Designing a minibinder against a recombinase zinc ribbon protein

How can a small protein grip a surface that mixes an exposed strand, aromatic rings and charged loops? Backbone groups need hydrogen bonds, rings favor nonpolar cover, and charges need water or a counter-charge. The target posing this problem is a recombinase zinc beta ribbon domain-containing protein from Methylobacteriaceae.

Target sequence: MSAGGKGDAVARVKGDREPVICGVCRRRANTGFGWAGKQGRPVLWLCDSPDCGRVARSVYEMPTIELDEYERRARDAAGERAGAFLDAIGKTDLATLTPEEWATFLQQVVVGFEDELRRMLLARTAPF

Starting binder: PLRLKLSEKAYKILKNLGVTPELIEEDGKVYVKLTKDDDDIIFVRIKDDQIDSDGNVTLTDKQIKRVVEILQ

The predicted pose of the binder on its target:
């Protein structure tokens, strides 16, 4: 039964629920903003941070090898943040984490990566 | 049919930035494409509450401020 509309209209609305990832910091970017350097090129979608908007051109134009290196550094920095969390709660055995501590540990990895990647890309746009 | 109908304030802000707005439908989604020269193109995703019953599409003040912020 196709009451209330066309199948194409329903399909278009359904796409609104799909995640879009920020091209700078890689967190969810459902703010609906994107940037592209020229017509017909892929869109760099952006989260709601002004910082990610500010460096969008630099990231868009960055060589893949250089961006890959920033991603690896951000991953490693996130690991250090997650390790610092374990240090702060005095635990080294992940099997002893409560469900809440486990969720926080994972959040340190995920948010840490997103934050460190943004920070590094901003610093790259500054000097050095 | 959808059509772009921005406020007079919004059109003035975009004109001062040198930005040309254009309504785009793609893959079942509605965007306003904002082009400054040939090398800055901003896409703003339009939500259902930005489309009135006549199909007029607008941008919120927050979205306009974000466009200004990105282009500065």
């Amino acid at each position: 039964m196709s009451a209330g509309g066309k199948g194409d209209a329903v399909a278009r609305v359904k796409g609104d629920r799909e995640p879009v990832i920020c091209g700078v910091c890689r967190r969810r970017a459902n703010t609906g903003f994107g940037w592209a350097g020229k017509q017909g090129r892929p869109v760099l979608w952006l989260c709601d941070s002004p910082d990610c908007g500010r460096v969008a051109r630099s990231v868009y134009e960055m060589p893949t090898i250089e961006l890959d290196e920033y991603e690896r550094r951000a991953r490693d920095a996130a690991g250090e943040r997650a390790g610092a969390f374990l240090d702060a709660i005095g635990k080294t055995d992940l099997a002893t984490l409560t469900p809440e501590e486990w969720a926080t540990f994972l959040q340190q990895v995920v948010v840490g990566f997103e934050d460190e990647l943004r920070r590094m890309l901003l610093a790259r746009t500054a000097p050095f | 049919p959808l059509r772009l109908k921005l406020s007079e304030k919004a059109y003035k802000i975009l004109k001062n930035l040198g930005v040309t707005p254009e309504l785009i439908e793609e893959d079942g989604k509605v965007y306003v494409k904002l082009t400054k020269d040939d090398d800055d193109i901003i896409f703003v995703r339009i939500k259902d509450d930005q489309i009135d019953s006549d199909g007029n599409v607008t941008l919120t003040d927050k979205q306009i401020k974000r466009v200004v912020e990105i282009l500065q």

The binder's third strand pairs with the backbone of target G32, G34 and A36, while its second helix lies over target F33. Residues belong to the binder unless marked as the target's. Structures and outcomes are computed, not measured, and reflect how a predictive model rates each variant's interface. Every round modifies the current lead, initially the starting binder.

1. What do F43->Y in the third strand and K65->E in the second helix do together? Result: The pair scores about level with the current lead. Y43 keeps the backbone hydrogen bond to target G34 and still rests on target V43, but no longer on target W45. Position 65 makes no lasting contact with either charge.

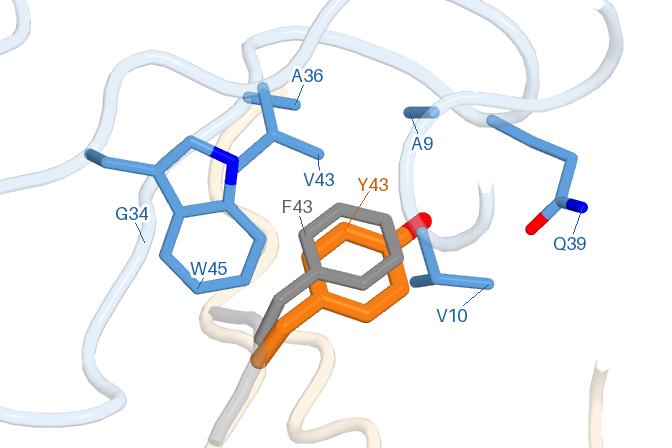
F43->Y near target G34, V43 and W45, with the old side chain gray, the new one orange and target residues blue. The close-ups each come from a single predicted structure, whose polar contacts are dashed; the text goes by what most predictions agree on, which may be fewer bonds.

2. How does third-strand R45->K fare with second-helix E69->D? Result: There is little change. Pairing with target G32 survives, as expected of a backbone interaction, and K45 adds a hydrogen bond to the target G15 backbone. The shorter D69 loses touch with target P50.

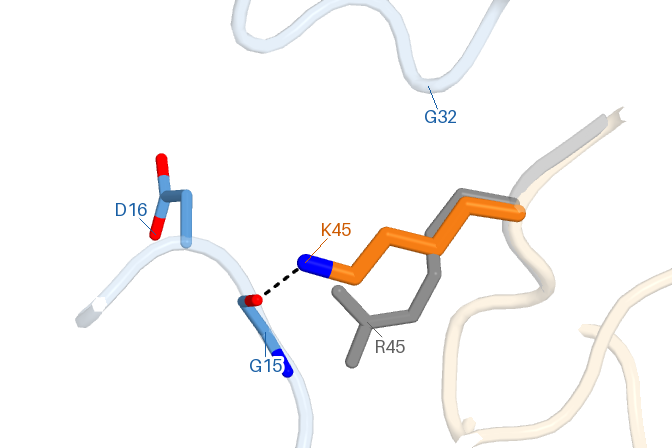
R45->K near target G15, D16 and G32.

3. Does the loop substitution K47->S matter? Result: It scores about the same. Lysine only grazes target N30 and serine has no regular partner, so there seems little to lose.

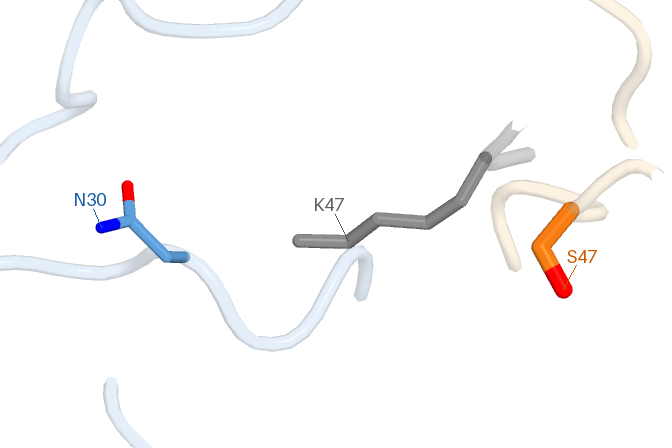
K47->S beside target N30.

4. What follows from reversing a charge with E69->R? Result: The variant roughly ties the current lead. Both side chains lean on target P50, suggesting that charge matters little here in this pose.

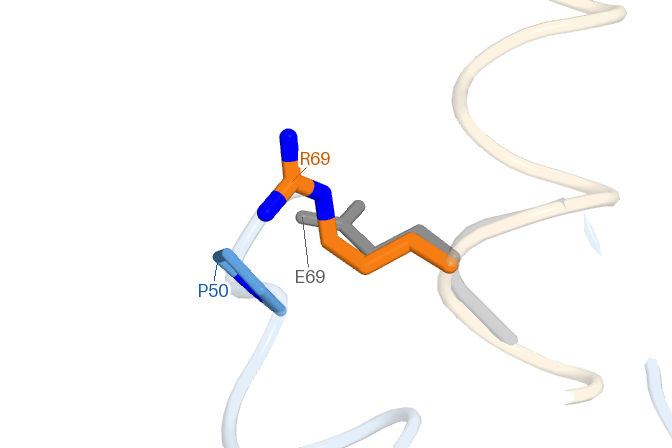
E69->R beside target P50.

5. What about removing a third-strand charge with D39->N? Result: It scores neither clearly above nor below the starting binder, which remains the current lead. The hydrogen bond to target R57 comes from this residue's backbone, and asparagine preserves it.

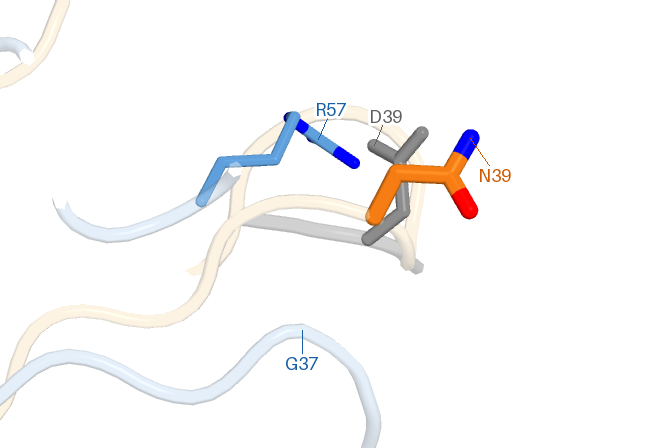
D39->N near target G37 and R57.

6. How does the third strand take V44->M? Result: This variant scores far above the current lead and replaces it. Both residues contact target F33, but methionine is longer and more flexible. Meanwhile I70 reaches target W35 and G53, K62 forms a salt bridge with target D48, and Q63 leaves target F33. The gain may come from a better-seated helix.

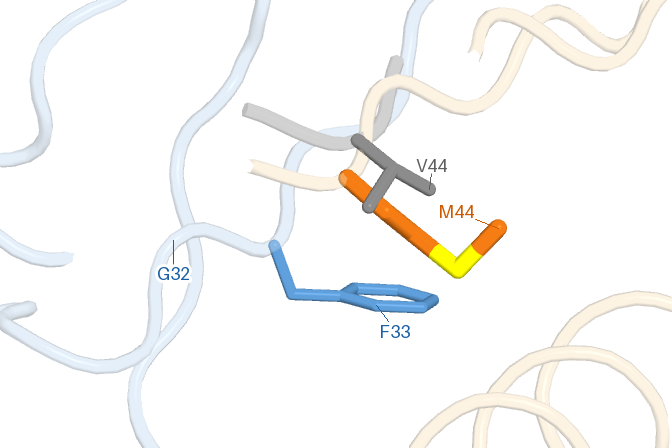
V44->M beside target G32 and F33.

7. What does lengthening a loop acid with D38->E do? Result: It scores below the current lead and is dropped. Either acid only brushes target G37, K38 and Q39, and V67 gains contact with target F33. These contacts do not explain the decline.

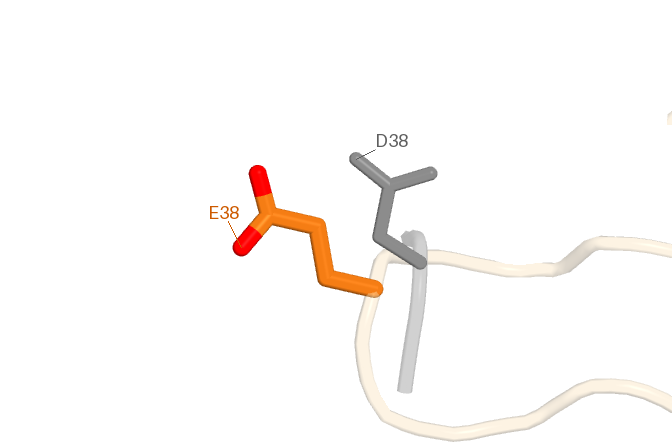
D38->E, with no target residue close enough to draw.

8. What happens when M44->G accompanies I70->M in the second helix? Result: The pair scores above the current lead, and both substitutions are kept. G44 scarcely meets target F33, while M70 retains isoleucine's contacts with target F33, W35 and G53 and adds target G34 and L46. The pose shifts: D39 and D40 form salt bridges with target K38, and hydrogen bonds to target W35, Q39 and R57 disappear. Glycine may make room as methionine extends the nonpolar contact, but neither can be credited alone.

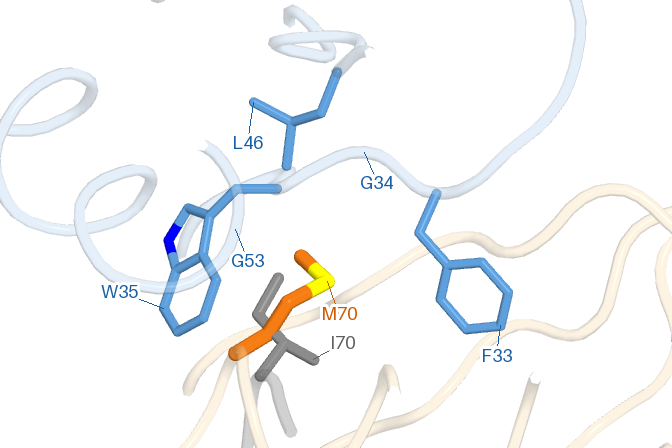
I70->M among target F33, G34, W35, L46 and G53.

9. How does the third strand respond to D40->E? Result: The design scores far below the current lead. Aspartate forms salt bridges with both target K38 and R57. Glutamate keeps the latter bridge and the packing against target W35, but loses target K38. One extra methylene probably misplaces the charge.

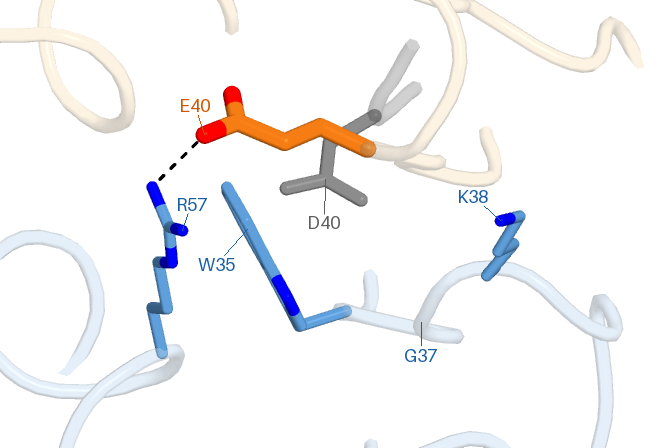
D40->E among target W35, K38 and R57.

10. What comes of trimming a second-helix side chain with R66->A? Result: Scoring above its parent, this variant becomes the current lead. Arginine lies against target F33 and hydrogen-bonds to the backbone of target C47 and S49, whereas alanine touches target T31. Elsewhere, V32 reaches target F33, and E26 and F43 engage target R17. A small, helix-friendly residue may let the surfaces settle together.

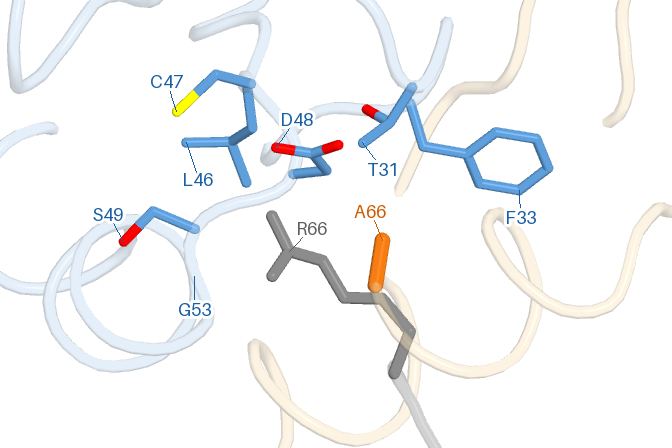
R66->A near target T31, F33, C47 and S49.

11. What is the effect of L59->Q in a loop? Result: It scores far below the current lead. Leucine contacts target F33, and a polar amide plausibly suits that ring poorly. The variant cannot be placed reliably, so its contacts are unknown.

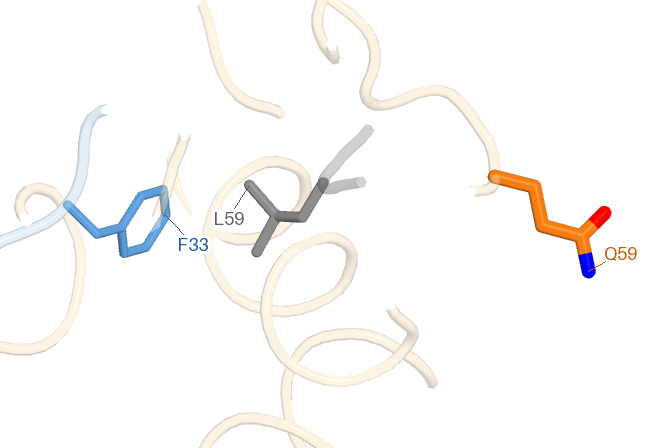
L59->Q beside target F33, with the variant laid onto the earlier pose.

12. And I42->K in the third strand? Result: This too falls far below the current lead. Isoleucine sits against target W35, where lysine may bring a charge into nonpolar surroundings. No dependable pose emerges to check that explanation.

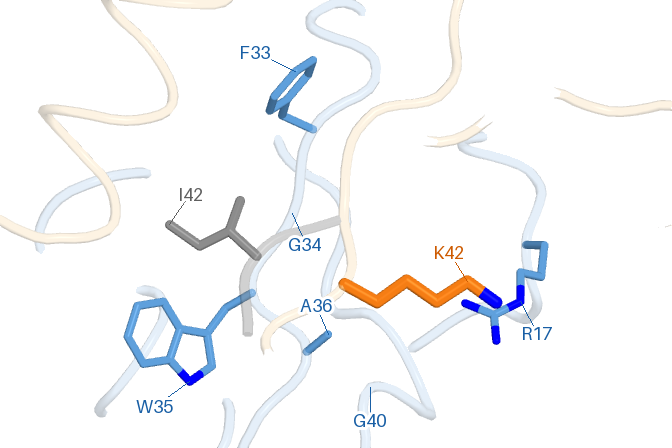
I42->K near target F33 and W35, with the variant overlaid on the earlier pose.

13. How does second-strand K29->R combine with E69->R? Result: Together they score far below the current lead. R29 keeps the salt bridge to target E18 but loses the packing against it. E69 by now forms a salt bridge with target R54 and touches target P50 and G53, while R69 retains only the proline contact. The bridge from D40 to target K38 also breaks. The acid's new partner could explain the contrast with round 4, although the two substitutions are not separated.

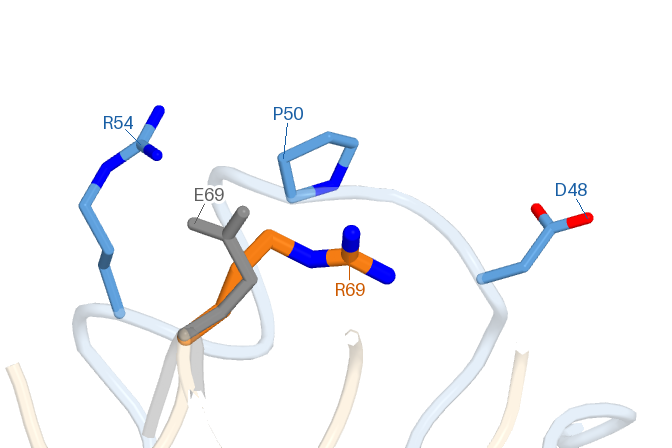
E69->R near target D48, P50 and R54, with the old binder laid onto the new pose.

14. What if E69->R comes with I42->L instead? Result: Again the pair scores far below the current lead. L42 still meets target W35, while R69 trades the bridge to target R54 for a hydrogen bond to the target D48 backbone. D40, I41 and L59 lose contact with target K38, G40 and F33, respectively. The shared charge reversal is suspect, but leucine's different branching may contribute.

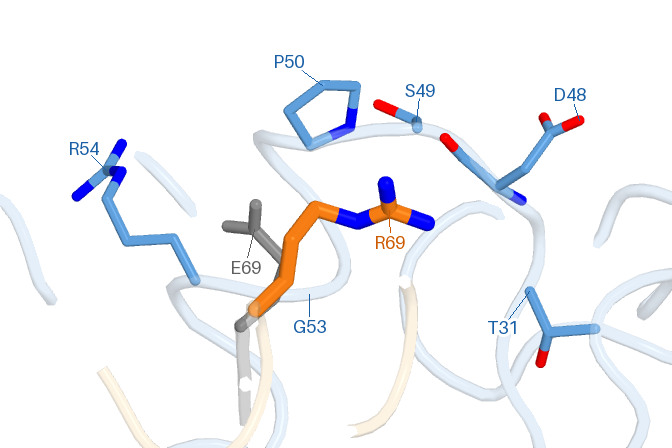
E69->R near target D48, P50, G53 and R54.

15. Where do second-strand Y31->F and second-helix K65->I leave the design? Result: It stays about even with the current lead, and neither substitution is kept. Lacking the hydroxyl, F31 loses a hydrogen bond to the target R17 backbone but still lies against that residue. Position 65 only skims target P50 either way.

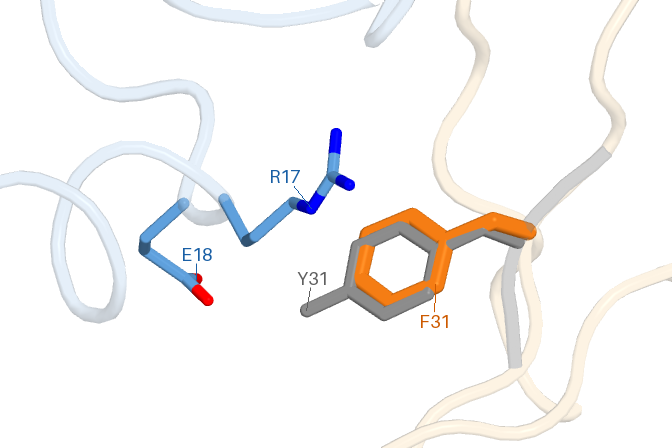
Y31->F beside target R17 and E18.

16. What does an aromatic ring bring with G44->Y? Result: The variant scores far below the current lead. Tyrosine contacts target F33 more fully than glycine, but V32 loses that ring, Y31 stops packing against target R17, and K29 loses its bridge to target E18. Methionine helps here in the earlier pose, so bulk probably becomes costly once the interface has rearranged, especially as a rigid ring.

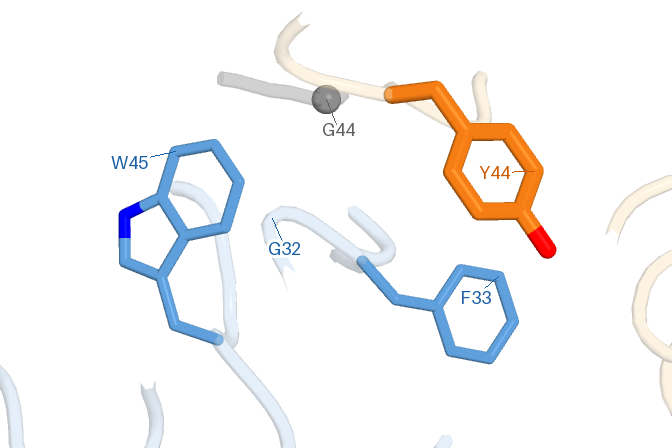
G44->Y near target G32, F33 and W45.

The best design is the one from round 10. It carries V44->G, R66->A and I70->M, scores far above the start, and has a confidently predicted interface.

Final binder: PLRLKLSEKAYKILKNLGVTPELIEEDGKVYVKLTKDDDDIIFGRIKDDQIDSDGNVTLTDKQIKAVVEMLQ

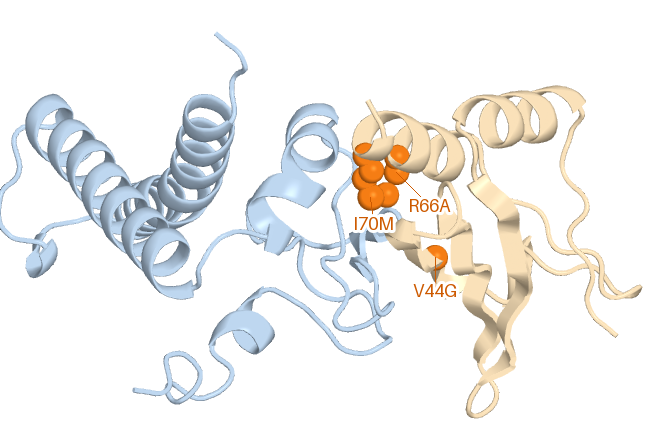
The final complex, with the target pale blue, the binder pale orange and side chains that differ from the start as orange spheres.

The predictions favor a strand whose backbone pairs with the target through I41, F43 and R45, backed by nonpolar cover for two rings: V32, L34, L59 and V67 on target F33, I42 and L71 on target W35, and a long, flexible M70 spanning both. Around this core they favor complementary charges, particularly the short acid D40 by target K38 and probably E69 by target R54, with E26 facing target R17 and K29 and R45 facing target E18. In this pose they favor small residues at 44 and 66. They disfavor glutamine at 59, lysine at 42, a longer acid at 38 or 40, tyrosine at 44 and, less certainly, a positive charge at 69.